The target was the sporulation histidine kinase inhibitor Sda from Radiobacillus.

Target sequence: MNPTTFYRDLPLEFLGVFYYYVFEKFEEYISPDDYLIEIRIMESVALDRGVSPSDLYEIGRDISLSARIGMVD

Starting nanobody, numbered sequentially: QVQLQESGGGLVQAGGSLRLSCAASGTISSFNIMGWYRQAPGKEREFVAAILSSRLTSYADSVKGRFTISRDNAKNTVYLQMNSLKPEDTAVYYCAVLTRDSVTGRWADYWGQGTQVTVSS

Predicted structure:
Amino acid sequence: MNPTTFYRDLPLEFLGVFYYYVFEKFEEYISPDDYLIEIRIMESVALDRGVSPSDLYEIGRDISLSARIGMVD
Amino acid sequence: QVQLQESGGGLVQAGGSLRLSCAASGTISSFNIMGWYRQAPGKEREFVAAILSSRLTSYADSVKGRFTISRDNAKNTVYLQMNSLKPEDTAVYYCAVLTRDSVTGRWADYWGQGTQVTVSS
């Protein structure tokens, strides 16, 4: 099953946290195309729910900082 | 490359409890999401609960207050404690994990085969 299905049903706050994490880790991707594909999938899911990419990022950032998710790879 | 093994499903009377377990084998990235989805006959699969590797949790509105998700990161195992079960909870419950493949750098989801939960009235 592809990741699009997983993301589609994920609650918005978790999609946001995942989006924030992936967005901030762009340098860990060997291929820019793989990074962009991942980002665009999450942005597409958010837009289908009426949430802009910037709002999605802020949701994820706020939750990540508030929950003190300090487990950085 | 990740295999998921579910257990704990069964038949229970309304108001009862069940605990599902799902152990993941293989290589899982430090940041990952584990969760439970369910599918009743003739319906689309729906989200139940998910937990980040940091243990932040999220629940579908329909299960809040009744279900509790937890995980043991040392065992790569996720649990779903289901209390106050209703006939509407009857479904096949699927364990899932979203993890990054260290070789390709791509994210992939892996799914268990599902475990049946039946709640009789």

All structures and outcomes here were computed, and none was checked by experiment.

## Trial 1

L56->I with S58->Y was predicted to be harmful. In the starting design, both CDR2 residues lay against the target's F14, and S58 also met P11 and hydrogen-bonded to E13. The variant could not be placed reliably, so its contacts were unknown, but tyrosine may have been too bulky here.

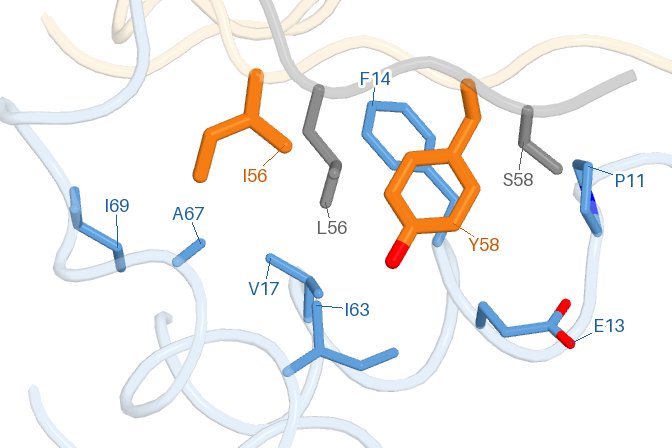
L56->I and S58->Y near target P11, E13 and F14, with old side chains gray, new ones orange and target residues blue. In every panel, a dashed line is a polar contact in that particular model; the discussion ignores those that don't recur across predictions.

## Trial 2

Together, I33->S, S54->V and L56->S were predicted to be very harmful, and no dependable pose emerged. I33 had contacted target F6, F14 and F18, while S54 had met I69. The serines at 33 and 56 probably removed hydrophobic cover from those aromatic rings.

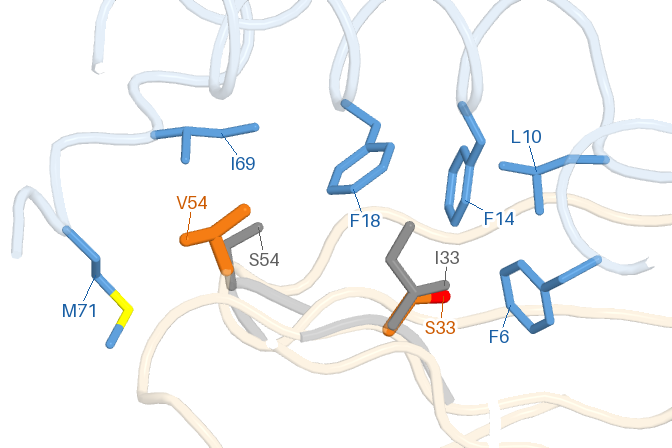
I33->S and S54->V, laid onto the earlier pose, near target F6, F14, F18 and I69.

## Trial 3

S58->V, A96->Y and W107->L were predicted to be strongly harmful. W107 in CDR3 had rested against target F18, Y21 and E38 and hydrogen-bonded to Y29. Leucine offered less surface, and tyrosine may have crowded target F6 where A96 had fitted. The pose was too uncertain to tell.

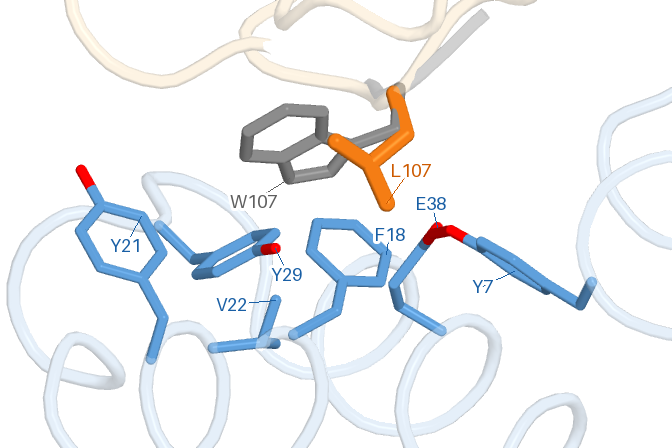
W107->L, laid onto the earlier pose, near target F18, Y21, Y29 and E38.

## Trial 4

The CDR3 mutations L98->I, R106->N and A108->M were predicted to be harmful and left the pose unresolved. L98 had sat among target F6, Y7 and F18, whereas A108 had no stable contact. Asparagine could not reproduce R106's salt bridge to target D34, a plausible cost.

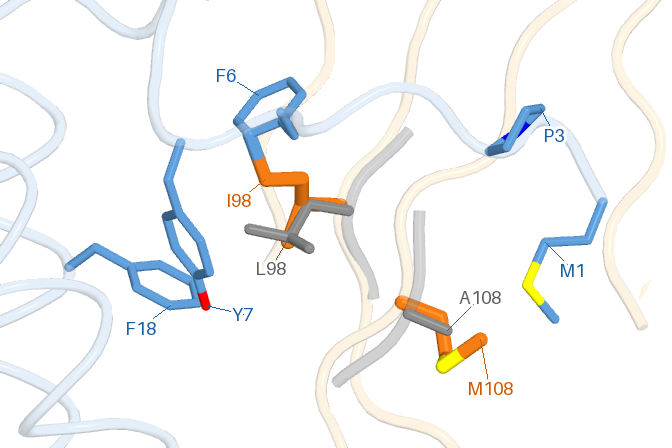
L98->I and A108->M near target M1, F6, Y7 and F18.

## Trial 5

S53->N with W107->F was predicted to be helpful, and this variant became the incumbent. F107 lost the hydrogen bond to target Y29 but kept F18, Y21 and E38, added V22, and bonded to E38 through its own backbone. The smaller ring may have seated better. N53 only brushed target I69 and G70, though binder F31, L52 and R55 all gained contact with I69.

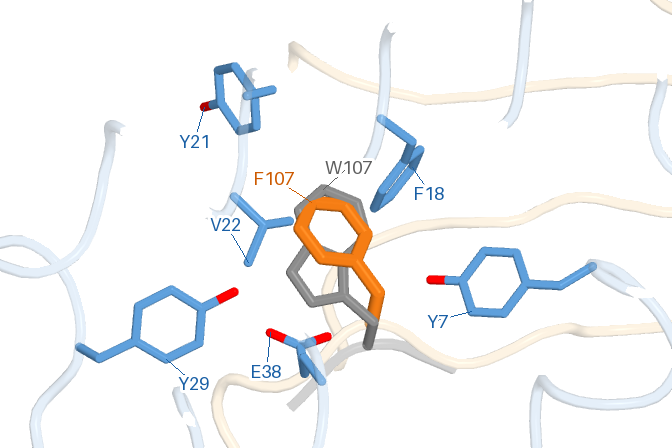
W107->F near target F18, Y21, V22, Y29 and E38.

## Trial 6

Combining R55->A, G105->F and F107->W was predicted to be harmful. Tryptophan regained its hydrogen bond to target Y29 but lost the backbone bond to E38, and F105 reached I30. Alanine gave up R55's contact with target I69, its hydrogen bond to the A67 backbone and its salt bridge to D73. These losses apparently outweighed the gains.

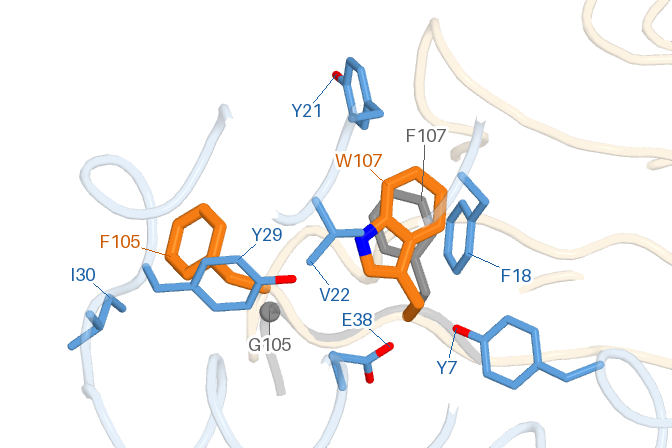
F107->W and G105->F near target F18, Y29, I30 and E38.

## Trial 7

N53->L, S58->P and R100->D were predicted to be severely harmful, with no trustworthy placement. Proline may have distorted the binder backbone beside target P11 and F14. Aspartate replaced an arginine that had leaned on target Y29, and its charge might have repelled nearby E28.

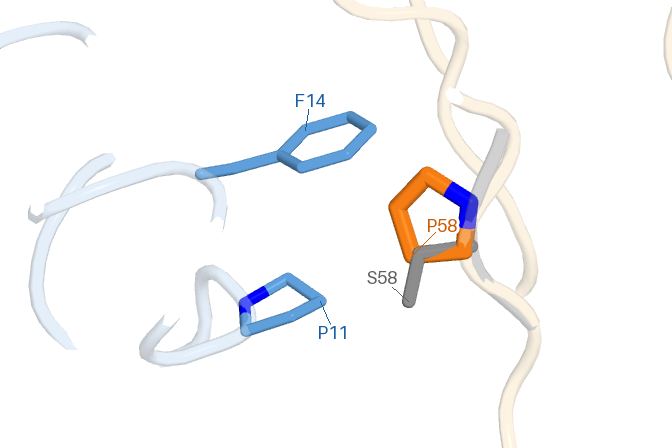
S58->P, laid onto the earlier pose, near target P11 and F14.

## Trial 8

F31->I, A96->W and L98->S were also predicted to be very harmful. F31 in CDR1 had spanned target V17, F18, Y21, I69 and G70, and the other two had lain against F6. No reliable pose was found, but crowding at 96 and lost hydrophobic surface at 98 were both plausible.

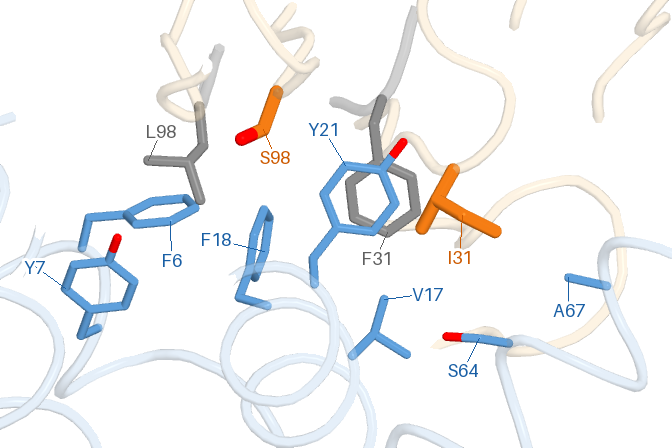
F31->I and L98->S near target F6, Y7, V17, F18 and Y21.

## Trial 9

The pair R106->F and F107->T was predicted to be highly harmful, and the complex could not be modelled with confidence. It removed the charge that had paired with target D34 and the ring that had covered F18, Y21 and V22. Either loss could have loosened CDR3.

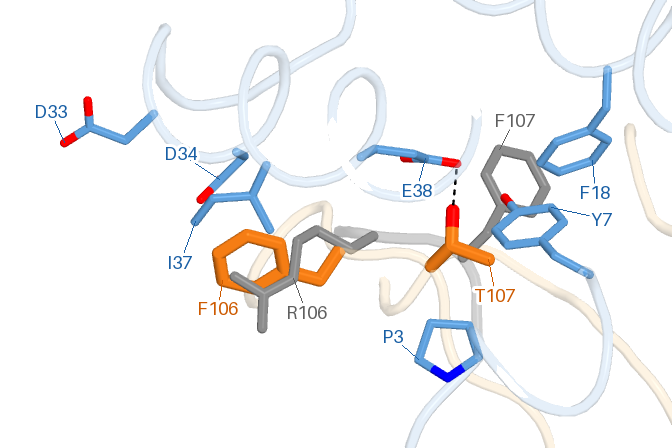
R106->F and F107->T near target F18, D34, I37 and E38.

## Trial 10

R55->E, L98->S and R106->H were predicted to be harmful, again without a credible pose. The arginines had formed salt bridges with target D73 and D34, respectively. Glutamate reversed one charge, and histidine is shorter and mostly neutral, so both bridges probably broke. Serine also shrank the side chain facing target F6, Y7 and F18.

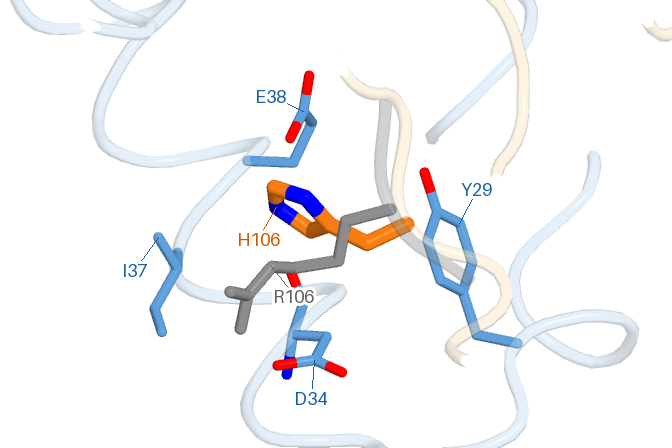
R106->H near target Y29, D34, I37 and E38.

## Trial 11

L56->F, S58->G and V103->S were predicted to be helpful and were carried forward. F56 kept leucine's contacts with target F14 and I69 and extended to E13 and I63. G58 only grazed F14, perhaps leaving room for the larger ring. S103 scarcely reached target I30, but binder T104 gained a backbone-to-backbone hydrogen bond with it. Individual contributions could not be separated.

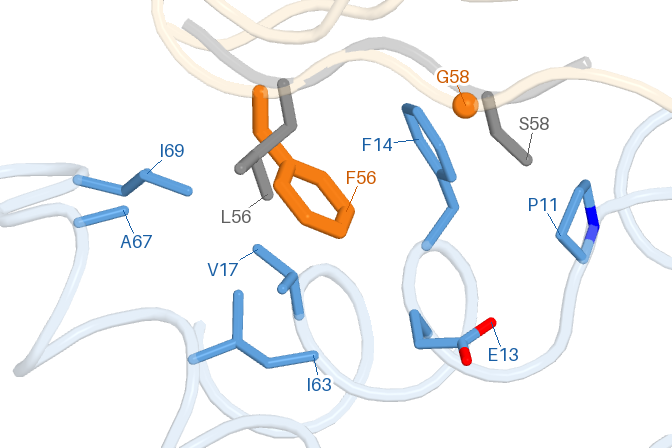
L56->F and S58->G near target E13, F14, I63 and I69.

## Trial 12

Against the new incumbent, R55->K, V97->F and R106->Y were predicted to be very harmful. R106 had contacted target Y29, D34, I37 and E38, but tyrosine kept only I37 and lost the salt bridge. K55, although still positive, held neither I69 nor D73 on the target. Position 97 remained marginal, so the lost arginines seemed the likelier cause.

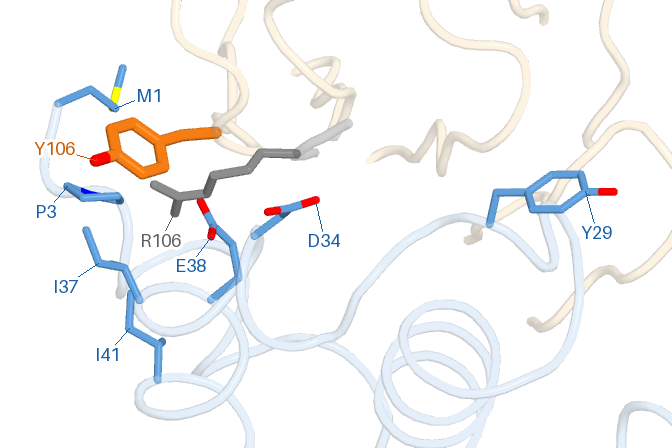
R106->Y near target Y29, D34, I37 and E38.

## Trial 13

T57->W with G105->N was predicted to be harmless but no improvement, so the incumbent stayed. Position 57 just skimmed target F14 with either side chain. N105 traded glycine's backbone hydrogen bond to target Y29 for a bond to the E28 backbone, while binder T104 lost its bond to I30 and R100 gained contact with Y29. The changes seemed to cancel.

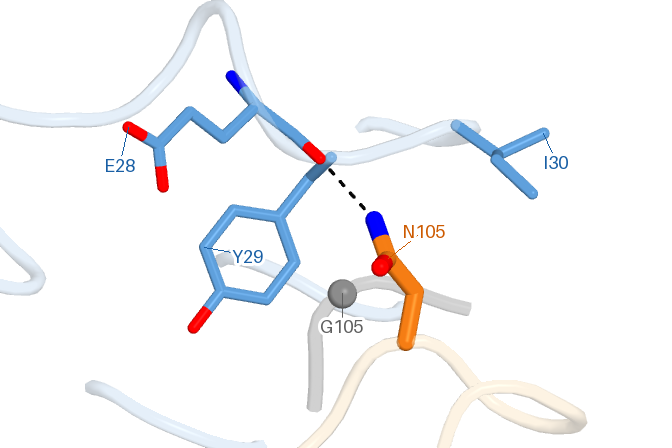
G105->N near target E28, Y29 and I30.

## Trial 14

F31->L, D101->S and A108->V were predicted to be helpful, giving a new incumbent. L31 kept target F18 and exchanged V17, Y21 and I69 for M71. S101 made no lasting contact, and V108 lightly touched target M1. Elsewhere, binder F47 gained target D9 and L10 and F56 gained V17, while R100 lost its salt bridge to E28. These mixed changes did not clearly explain the benefit.

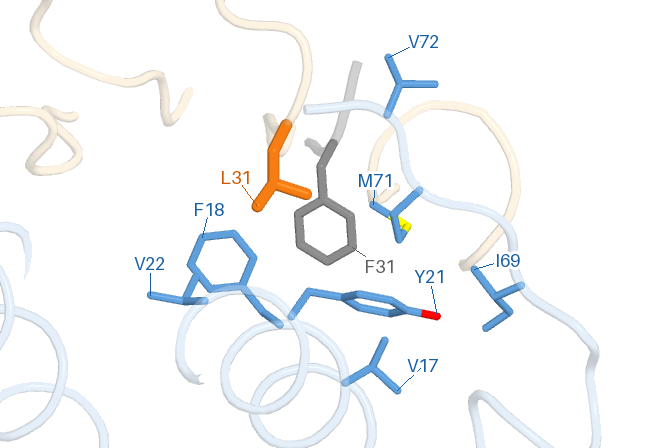
F31->L near target V17, F18, Y21, I69 and M71.

## Trial 15

I51->F with R106->Y was predicted to be strongly harmful. Position 51 stayed at the fringe of target F14. Y106 hydrogen-bonded to target D34 but lost Y29, I37 and E38, suggesting that a neutral bond was a poor substitute for arginine's charge and reach. Binder F56 also lost target V17 and I63.

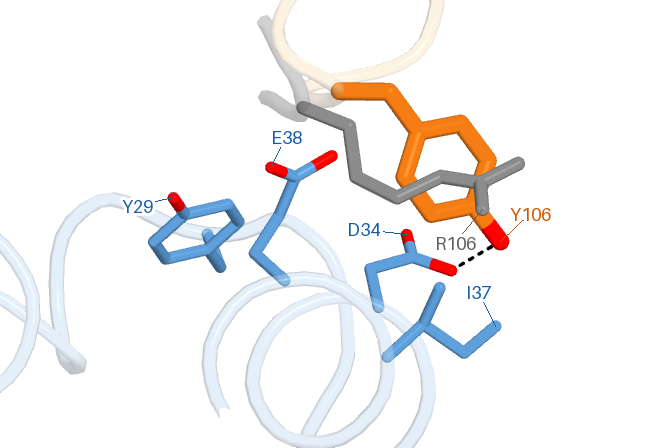
R106->Y near target Y29, D34, I37 and E38.

## Trial 16

A50->S, I51->L and G105->D were predicted to be very harmful. S50 loosened alanine's contact with target F14, and L51 remained peripheral. D105 gained contacts with target Y29 and I30, including a hydrogen bond to the I30 backbone, but binder R100 lost its contact with E28 and its bond to Y29. A polar group beside F14 and extra negative charge near an acidic patch may both have hurt.

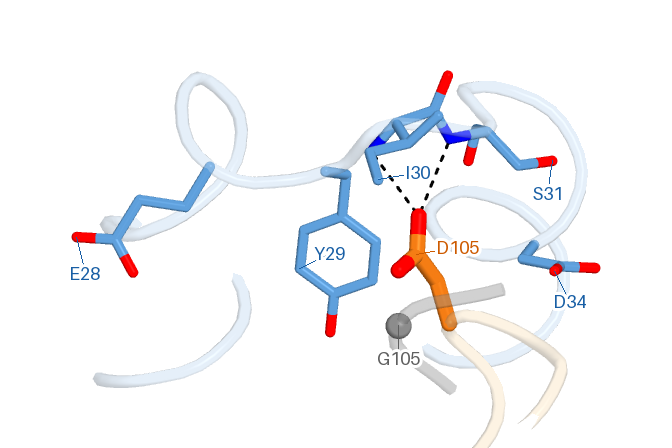
G105->D near target E28, Y29, I30 and D34.

## Trial 17

L52->Y, L98->F and R106->S were predicted to be severely harmful, and the pose shifted. Y52 left target F18 and reached V17, I63 and A67, while F98 swapped P3 and Y7 for D9 and L10. S106 lost the salt bridge to target D34, and binder I33 and Y37 came away from F6. The larger rings may have pushed the binder out of register.

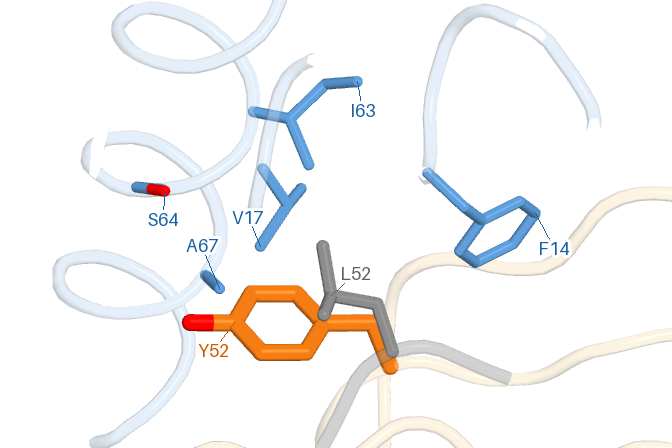
L52->Y near target F14, V17, I63 and A67, with the old binder laid onto the new pose.

## Trial 18

F56->Y, G58->P and F107->H were predicted to be highly harmful, and no convincing pose remained. The phenylalanines had covered largely hydrophobic target surface, F56 at F14, V17, I63 and I69, and F107 at F18. More polar rings may have suited these sites poorly, and proline may have strained the backbone.

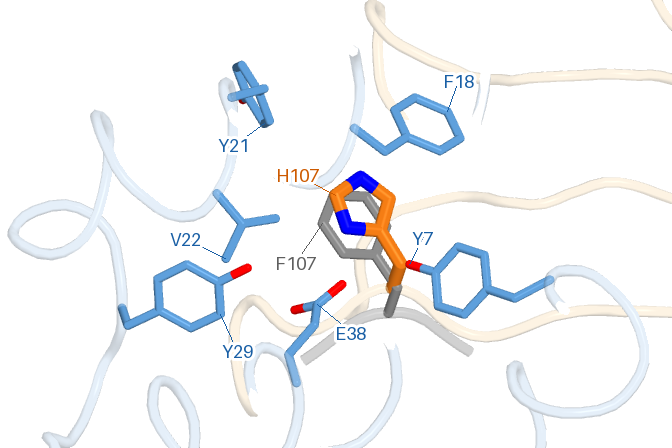
F107->H near target F18, Y21, V22 and E38.

## What the predictions favored

The best design came from trial 14 and carried F31->L, S53->N, L56->F, S58->G, D101->S, V103->S, W107->F and A108->V. Its interface was modelled with confidence and predicted to be far better than the starting one.

Final sequence: QVQLQESGGGLVQAGGSLRLSCAASGTISSLNIMGWYRQAPGKEREFVAAILNSRFTGYADSVKGRFTISRDNAKNTVYLQMNSLKPEDTAVYYCAVLTRSSSTGRFVDYWGQGTQVTVSS

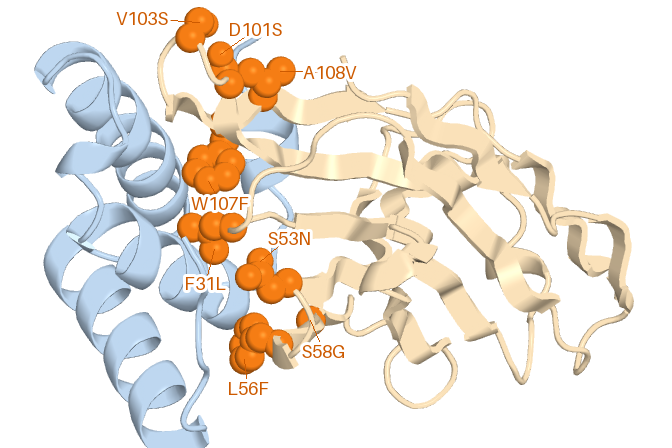
The final complex, with the target pale blue, the binder pale orange and side chains that differ from the start as orange spheres.

Every trial changed several residues, so preferences at single positions remained inferences. Above all, the predictions favored hydrophobic cover for the target's F6, F14 and F18. Binder L31, I33, L52 and L98 supplied medium aliphatic side chains, with phenylalanines at 56 and 107 and framework Y37, F47 and W111 around them. Small residues were favored at binder positions 50, 58 and 96.

Beside that patch, the target's acidic D34 and E38 appeared to want a long, positive side chain. Binder R106 supplied it, and every variant that replaced it fared worse. Backbone hydrogen bonds from binder T104 to target I30 and from F107 to E38 also held CDR3 in the final model.

The predictions argued against replacing the binder's arginines at 55 or 106, putting large rings at 96 or proline at 58, adding acidic residues at 100 or 105, and making the hydrophobic contact positions more polar.